Mutating a minibinder against type III pantothenate kinase

Our target was this sequence from the type III pantothenate kinase of Helicobacter fennelliae: MVLCDIGNTHFHFWDNGQITHILPKHLNKHLFDQEIYYISVNKQNEKMLNKTFKTTYDLESIINLPTKYVGLGVDRKAACLCITNGVIVDAGSAITIDVVANSKHQGGYILPGLSEFIQAYGRISPALKQI

Our starting point was an 87-residue minibinder: GRERFRLRPLPGSGVDPDANVSLDVEIDEDQEDNDDALVRLTITDEDGNTLTFFLPLGIWRTLKSLAENPDGPPVFFKHRGNLYELQ

A model of the two together, with the target as the first chain:
Amino acid sequence: MVLCDIGNTHFHFWDNGQITHILPKHLNKHLFDQEIYYISVNKQNEKMLNKTFKTTYDLESIINLPTKYVGLGVDRKAACLCITNGVIVDAGSAITIDVVANSKHQGGYILPGLSEFIQAYGRISPALKQI
Amino acid sequence: GRERFRLRPLPGSGVDPDANVSLDVEIDEDQEDNDDALVRLTITDEDGNTLTFFLPLGIWRTLKSLAENPDGPPVFFKHRGNLYELQ
């Protein structure tokens, strides 16, 4: 399985633990002979990927992260899909905390909503109540 | 007080699993009773890239307790597009 993050200036491929950054002008069909699963923020580069490789799948259309939170960004969804269970801290422009259990997104917080985070995780993991 | 933790890349992420990635946590000892006091966290990767951010002490203690509990969930930090597990 090959993954591709289609950016504005580069394609970012992940293939079996190897990350490769490719400029659009260097994209060619011989780079990979596998199915390519992608997310995209650039429509023109997306079209170029789809013309270059025969078998591609848009993960945005088939991403099915179970969540009650409307408008959860594709980047947060993608990170949550990398794990079946855990807590993800992302310190970007804002600090976000996302909780995944049983492959489902259980809660998402932008600081300072700590009290809701503790209560949500306590409902999922009895270990948190012991703290 | 200062503590240092190992961060281990998520398997299959394309990052060397033996890479020396660390989390440094600084807590003002005078503020240990204040869950709203800010704790300084710094992630340093093997290439020397750093990310510094702040969490309320109560949040940091919760994350640390989750990671220390053998029945607790893994805690990950995102750095430069990769997930790293708090050890």

The site centred on a target strand running from G86 to A91. Binder P74, F76 and K78 lay alongside it, making backbone hydrogen bonds to target V87 and V89. Around this pairing, hydrophobic binder side chains covered target I83, I88, V89, I95 and L111.

All the structures and binding outcomes here were predicted by a model, and none was measured. Each variant was made from the best binder so far, which I'll call the incumbent, and compared with it.

1. We began with F77R, at a binder phenylalanine that rested against target V89. Per the model, binding fell far below that of the incumbent. The variant could not be placed on the target with confidence, so there were no new contacts to read. A charged side chain probably suited this hydrophobic spot poorly, and the mutation was dropped.

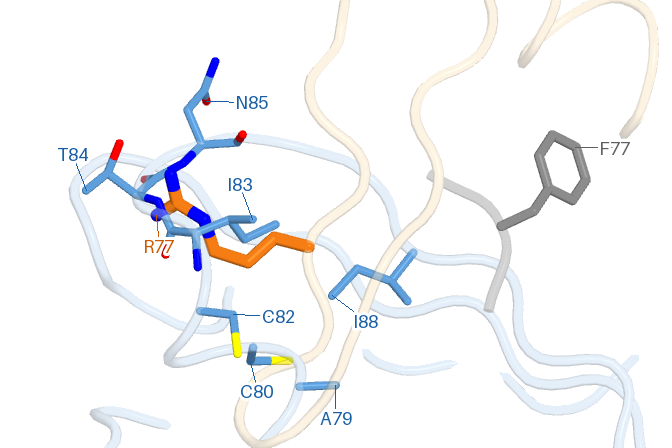
F77R laid onto the earlier pose, with the old side chain gray, the new one orange and target residues, including C82, I83 and I88, blue. Each close-up shows one of several predicted models, with close polar atoms joined by dashes; the description keeps to bonds found in a majority of the models.

2. Next came P56W, at a strand proline with no steady target contact. As modelled, it appeared to leave binding about where it was. The tryptophan met target L111, the pose shifted, and binder F53 and F54 picked up target V89 and F117, respectively. Extra hydrophobic contact was evidently not enough, and the incumbent stayed.

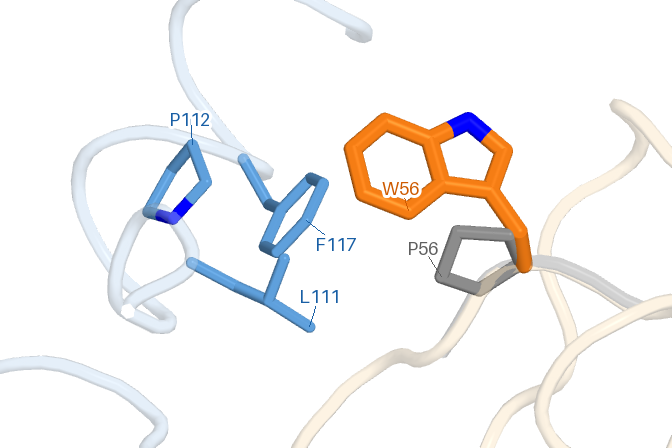
P56W near target L111, P112 and F117, with the old binder laid onto the new pose.

3. This variant combined F76P and K78I. Both original residues paired with the target strand; F76 also touched target I83 and I88, and K78 formed a salt bridge with target D90. The predicted advantage went to the incumbent, by a wide margin. No reliable pose emerged. Proline lacks a backbone amide hydrogen and may have broken the pairing, although this variant alone could not separate the two mutations.

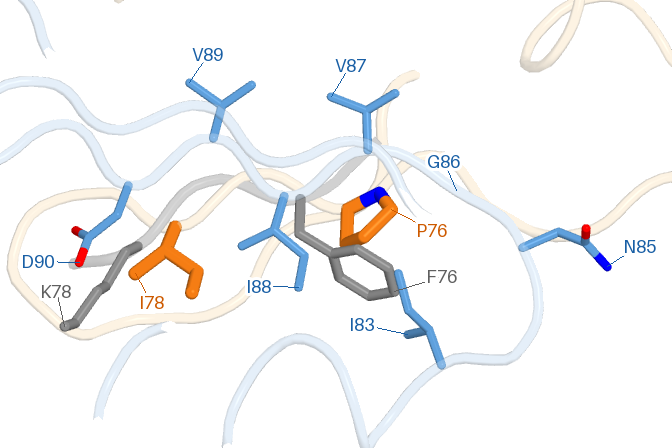
F76P and K78I beside target I83 and the stretch from N85 to D90.

4. V15I and E29P changed two loop residues, neither in steady contact with the target. Relative to the incumbent, predicted binding persisted essentially unchanged. Binder R80 gained a hydrogen bond to target H21, but neither new residue engaged the target, which probably explained the tie. Neither was kept.

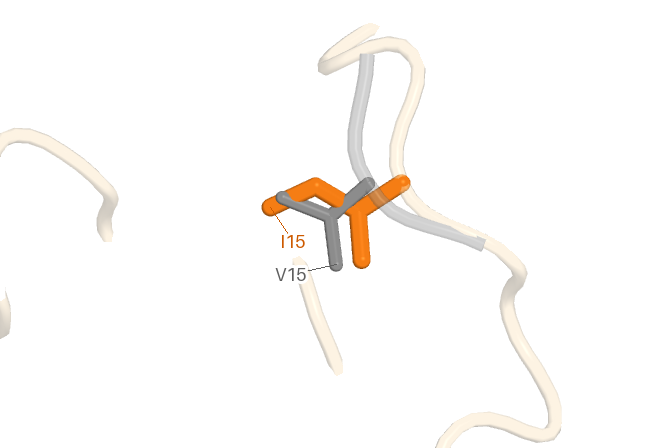
V15I, with the old binder laid onto the new pose and no target residue close enough to draw.

5. K78H replaced the lysine that bonded to the backbone of target V89 and formed the salt bridge with target D90. In this binder, the mutation did not appreciably alter computed binding. In a shifted pose, histidine kept the backbone bond and hydrogen-bonded to D90, suggesting that the salt bridge was replaceable. The incumbent kept its lysine.

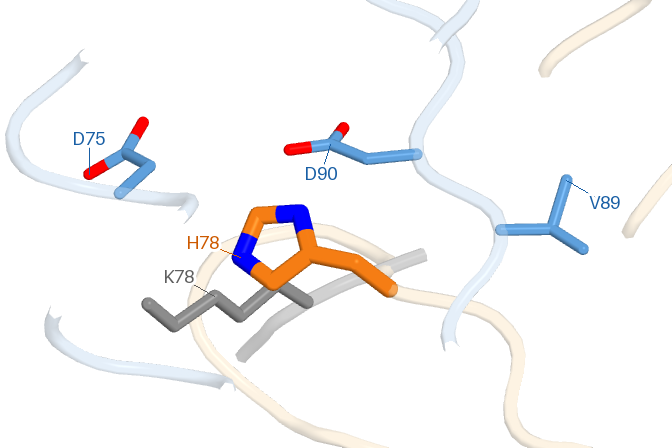
K78H with target D75, V89 and D90.

6. S65M changed a helix serine that had no regular partner on the target. The variant was predicted to bind about as tightly as the incumbent. Methionine reached target I131, and binder T62 met target F117. These contacts may have been too peripheral to matter, and the mutation was set aside.

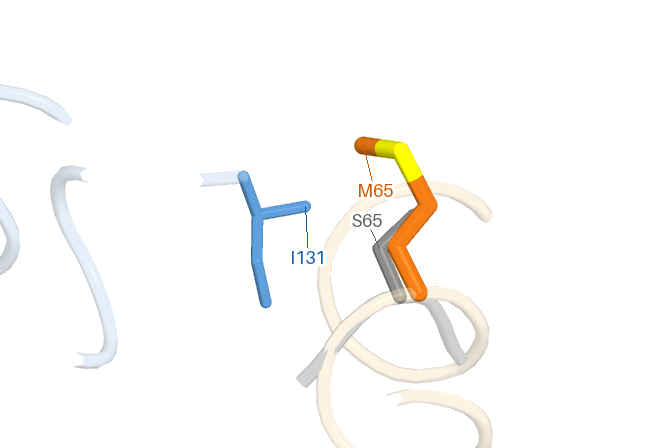
S65M with target I131.

7. D71R reversed the charge of a loop residue with no steady target contact. According to the model, binding moved neither up nor down to any real extent. Arginine found no partner either, so the target probably felt little of the reversal, and the incumbent stood.

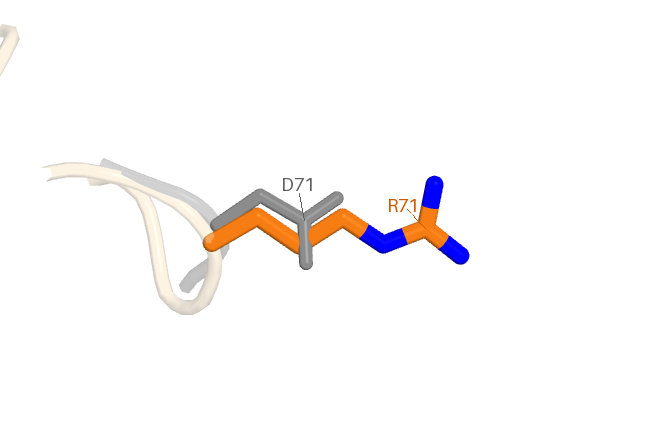
D71R, with the old binder superposed on the new pose and no target residue within drawing range.

8. L10T put a smaller, polar residue in place of a loop leucine that leaned on target C82 and I83. In the model, binding appeared largely unaffected. Threonine lost those contacts, while binder R80 gained a hydrogen bond to target H21. Either the leucine contributed little or the new bond compensated. The mutation was not kept.

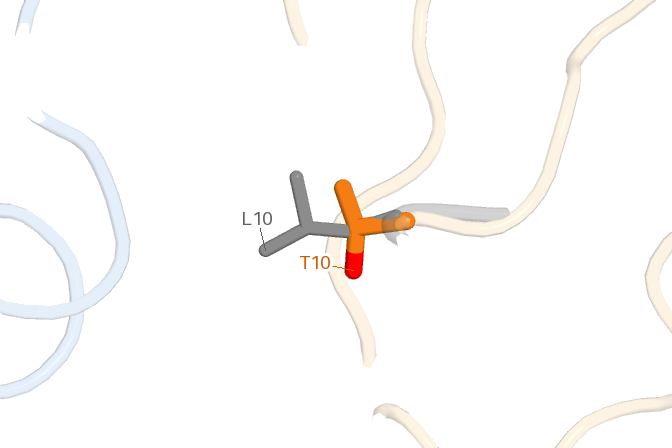
L10T, with the old binder laid onto the new pose and no target residue near enough to show.

9. P56E introduced an acid at the strand proline that lacked a steady target contact. Against the incumbent, the prediction was a tie. Glutamate made no lasting contact. Taken with the tryptophan result, this suggested a permissive position, and proline remained.

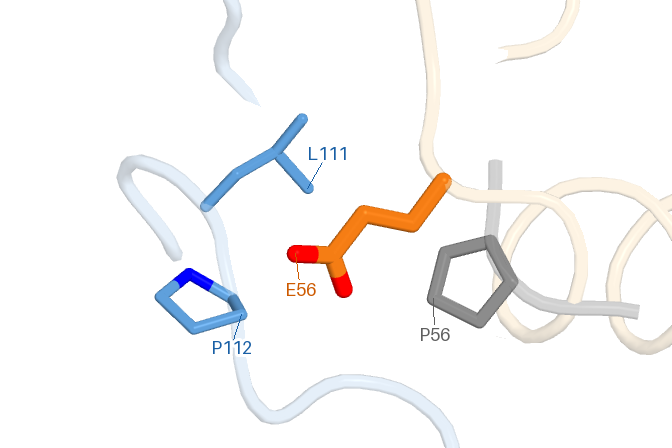
P56E with target L111 and P112.

10. E29P was then made alone, at a loop glutamate without a stable target partner. Computed binding held at about the incumbent's level. The pose shifted, but proline also stayed out of contact, so this position probably had little part in recognition. The incumbent was retained.

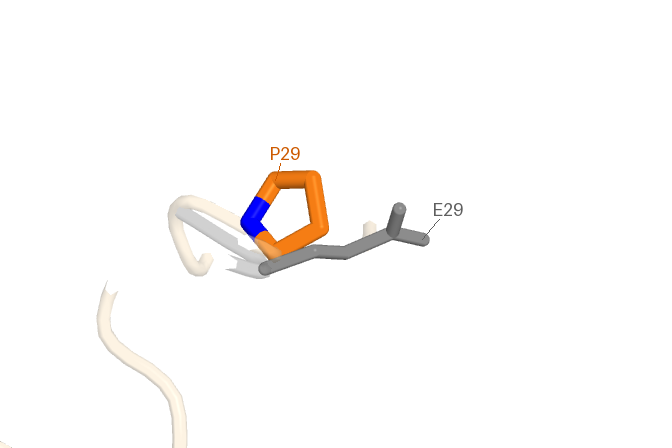
E29P, with the old binder overlaid on the new pose and no target residue close enough to appear.

11. K78I, also alone, replaced the lysine that engaged target V89 and D90. It left predicted binding much the same and was not adopted. In a shifted pose, isoleucine kept the backbone bond and lay against target I88 and D90, while binder L83 reached target C82. The charge again seemed dispensable, pointing to F76P, alone or in combination, as the likely trouble in variant 3.

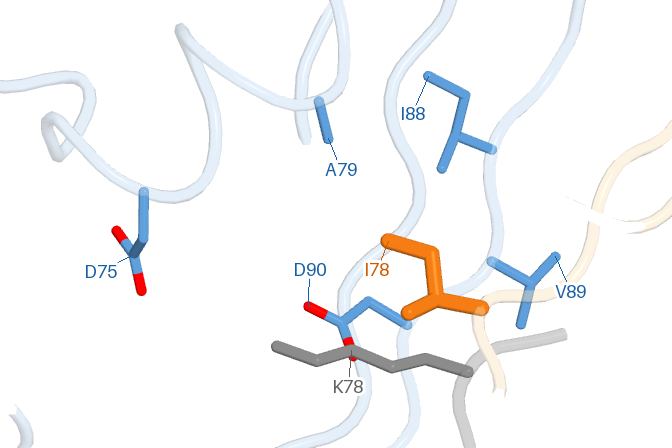
K78I with target D75, A79, I88, V89 and D90.

12. F76V shrank the residue that covered target I83 and I88 and paired with target V87 and V89. The modelled complex held together about as tightly as the incumbent's. Valine kept the pairing and I88, but lost I83. The pose shifted, binder L10 also lost target I83, and binder L83 traded target I88 for C82. The backbone seemed to matter more than the ring, though phenylalanine stayed.

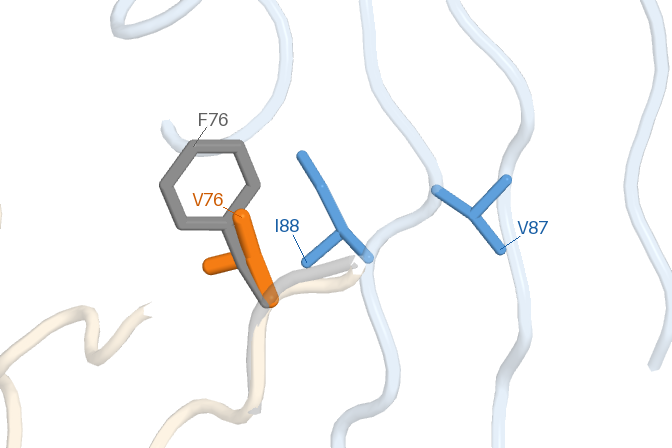
F76V beside target V87 and I88, with the old binder laid onto the new pose.

13. D35P and N82V came together. D35 sat in a loop without steady target contact, and N82, on a strand, only grazed target I19. Per the model, binding moved upward, and this variant became the incumbent. Proline still had no partner and valine still only grazed I19, so the contacts did not explain the gain. A stiffer loop or a more stable strand might have helped, but neither mutation could be credited alone.

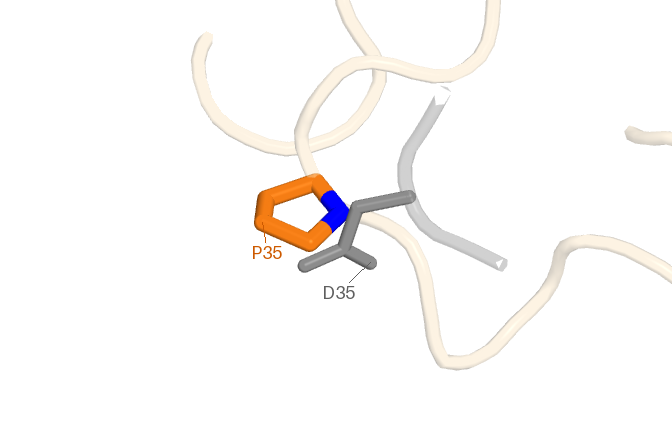
D35P, with no target residue close enough to draw.

14. On that background came F54Y and R80N. In the incumbent, strand residue F54 touched target L114, while loop residue R80 lay against target H21 and shared a backbone hydrogen bond with it. The pair appeared to make little difference to modelled binding. Tyrosine left L114 and just brushed target I95, while asparagine still touched and hydrogen-bonded to H21, perhaps standing in adequately for arginine. Neither was carried forward.

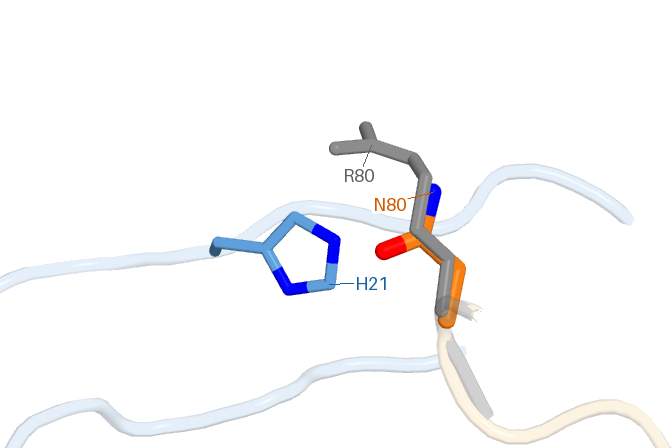
R80N beside target H21, with the old binder laid onto the new pose.

15. L63Y and F77I changed a helix residue and a strand residue that both rested on target V89. The predicted contest with the incumbent was roughly even. Tyrosine met target V87 and I97, and isoleucine scarcely reached V89. Binder L51, F53 and R80 gained contacts with target A91, V89 and H21, respectively, while binder L55 and I59 lost target I95 and L111. Gains and losses may have cancelled, and the incumbent stayed.

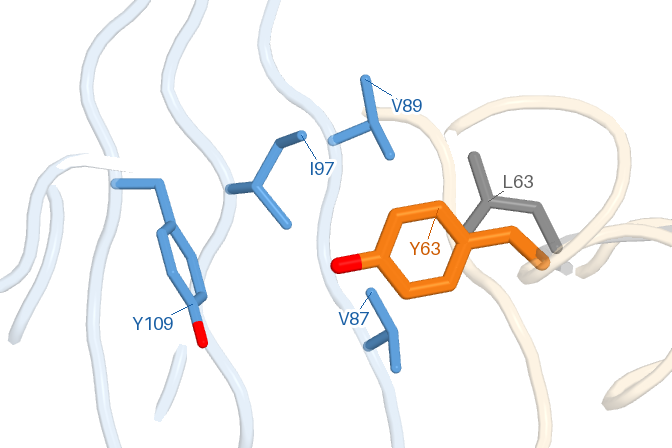
L63Y with target V87, V89, I97 and Y109.

16. G81M added a side chain at a loop glycine that had no steady target contact. Relative to the incumbent, predicted binding improved, and the variant took its place. Methionine settled against target H12, W14 and I19. Its flexible, nonpolar chain probably suited this aromatic and aliphatic patch, covering surface that glycine could not reach.

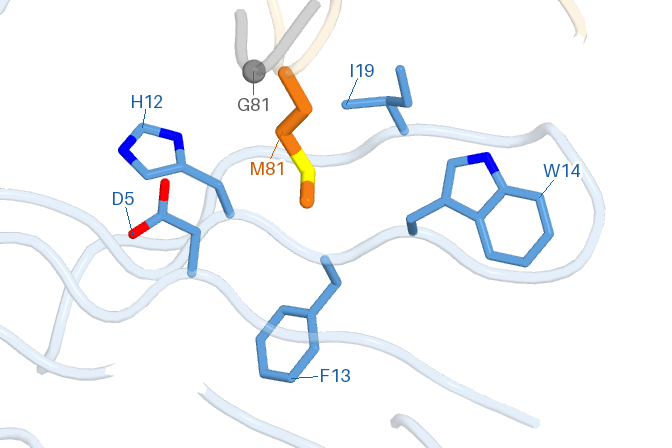
G81M with target D5, H12, F13, W14 and I19.

17. L66W enlarged a helix leucine that only skimmed target V87. In this binder, it did not noticeably change expected binding. Tryptophan made fuller contact with V87, as did binder P73. Further covering a residue already held by the strand pairing apparently added little, and the mutation was left out.

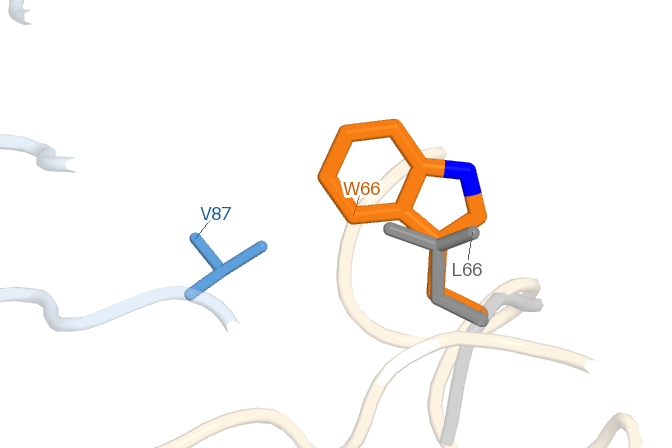
L66W with target V87.

The best design overall was variant 16, carrying D35P, G81M and N82V: GRERFRLRPLPGSGVDPDANVSLDVEIDEDQEDNPDALVRLTITDEDGNTLTFFLPLGIWRTLKSLAENPDGPPVFFKHRMVLYELQ

It was predicted to bind far better than the starting design, although confidence in its modelled interface was only moderate.

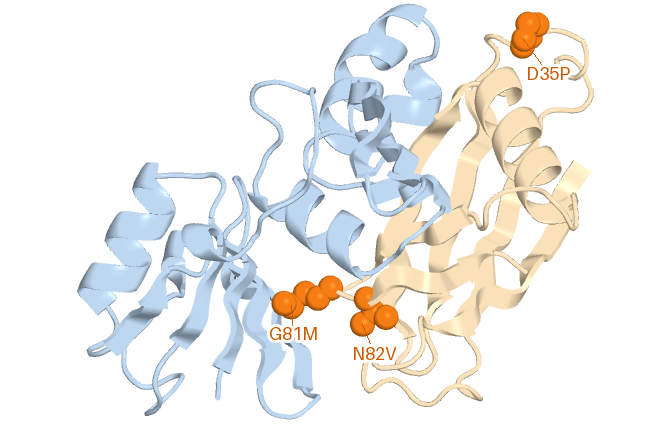
The whole final complex, with the target pale blue, the binder pale orange and the side chains that differ from the start as orange spheres.

So what did this target want? The predictions favored a binder backbone, at positions 74, 76 and 78, paired with target V87 and V89. Position 76 accepted phenylalanine or valine, and 78 accepted lysine, histidine or isoleucine. Position 77 appeared to need a hydrophobic residue: phenylalanine, or isoleucine in the company of L63Y. In the final model, nonpolar binder residues surrounded this pairing, with F53 and L55 on target I95, I59 on target L111, L63 on target V89, L83 on target I88, and L38 and F54 on target F117.

Beyond that core, the predictions favored methionine at binder position 81, against target H12, W14 and I19, next to a hydrogen-bonding residue at 80 facing target H21. They also favored binder P35 and V82 as a pair. Added bulk at 56, 65 or 66 brought no clear predicted benefit. What they argued against was arginine at 77 and, most likely, proline at 76, in the middle of the paired strand.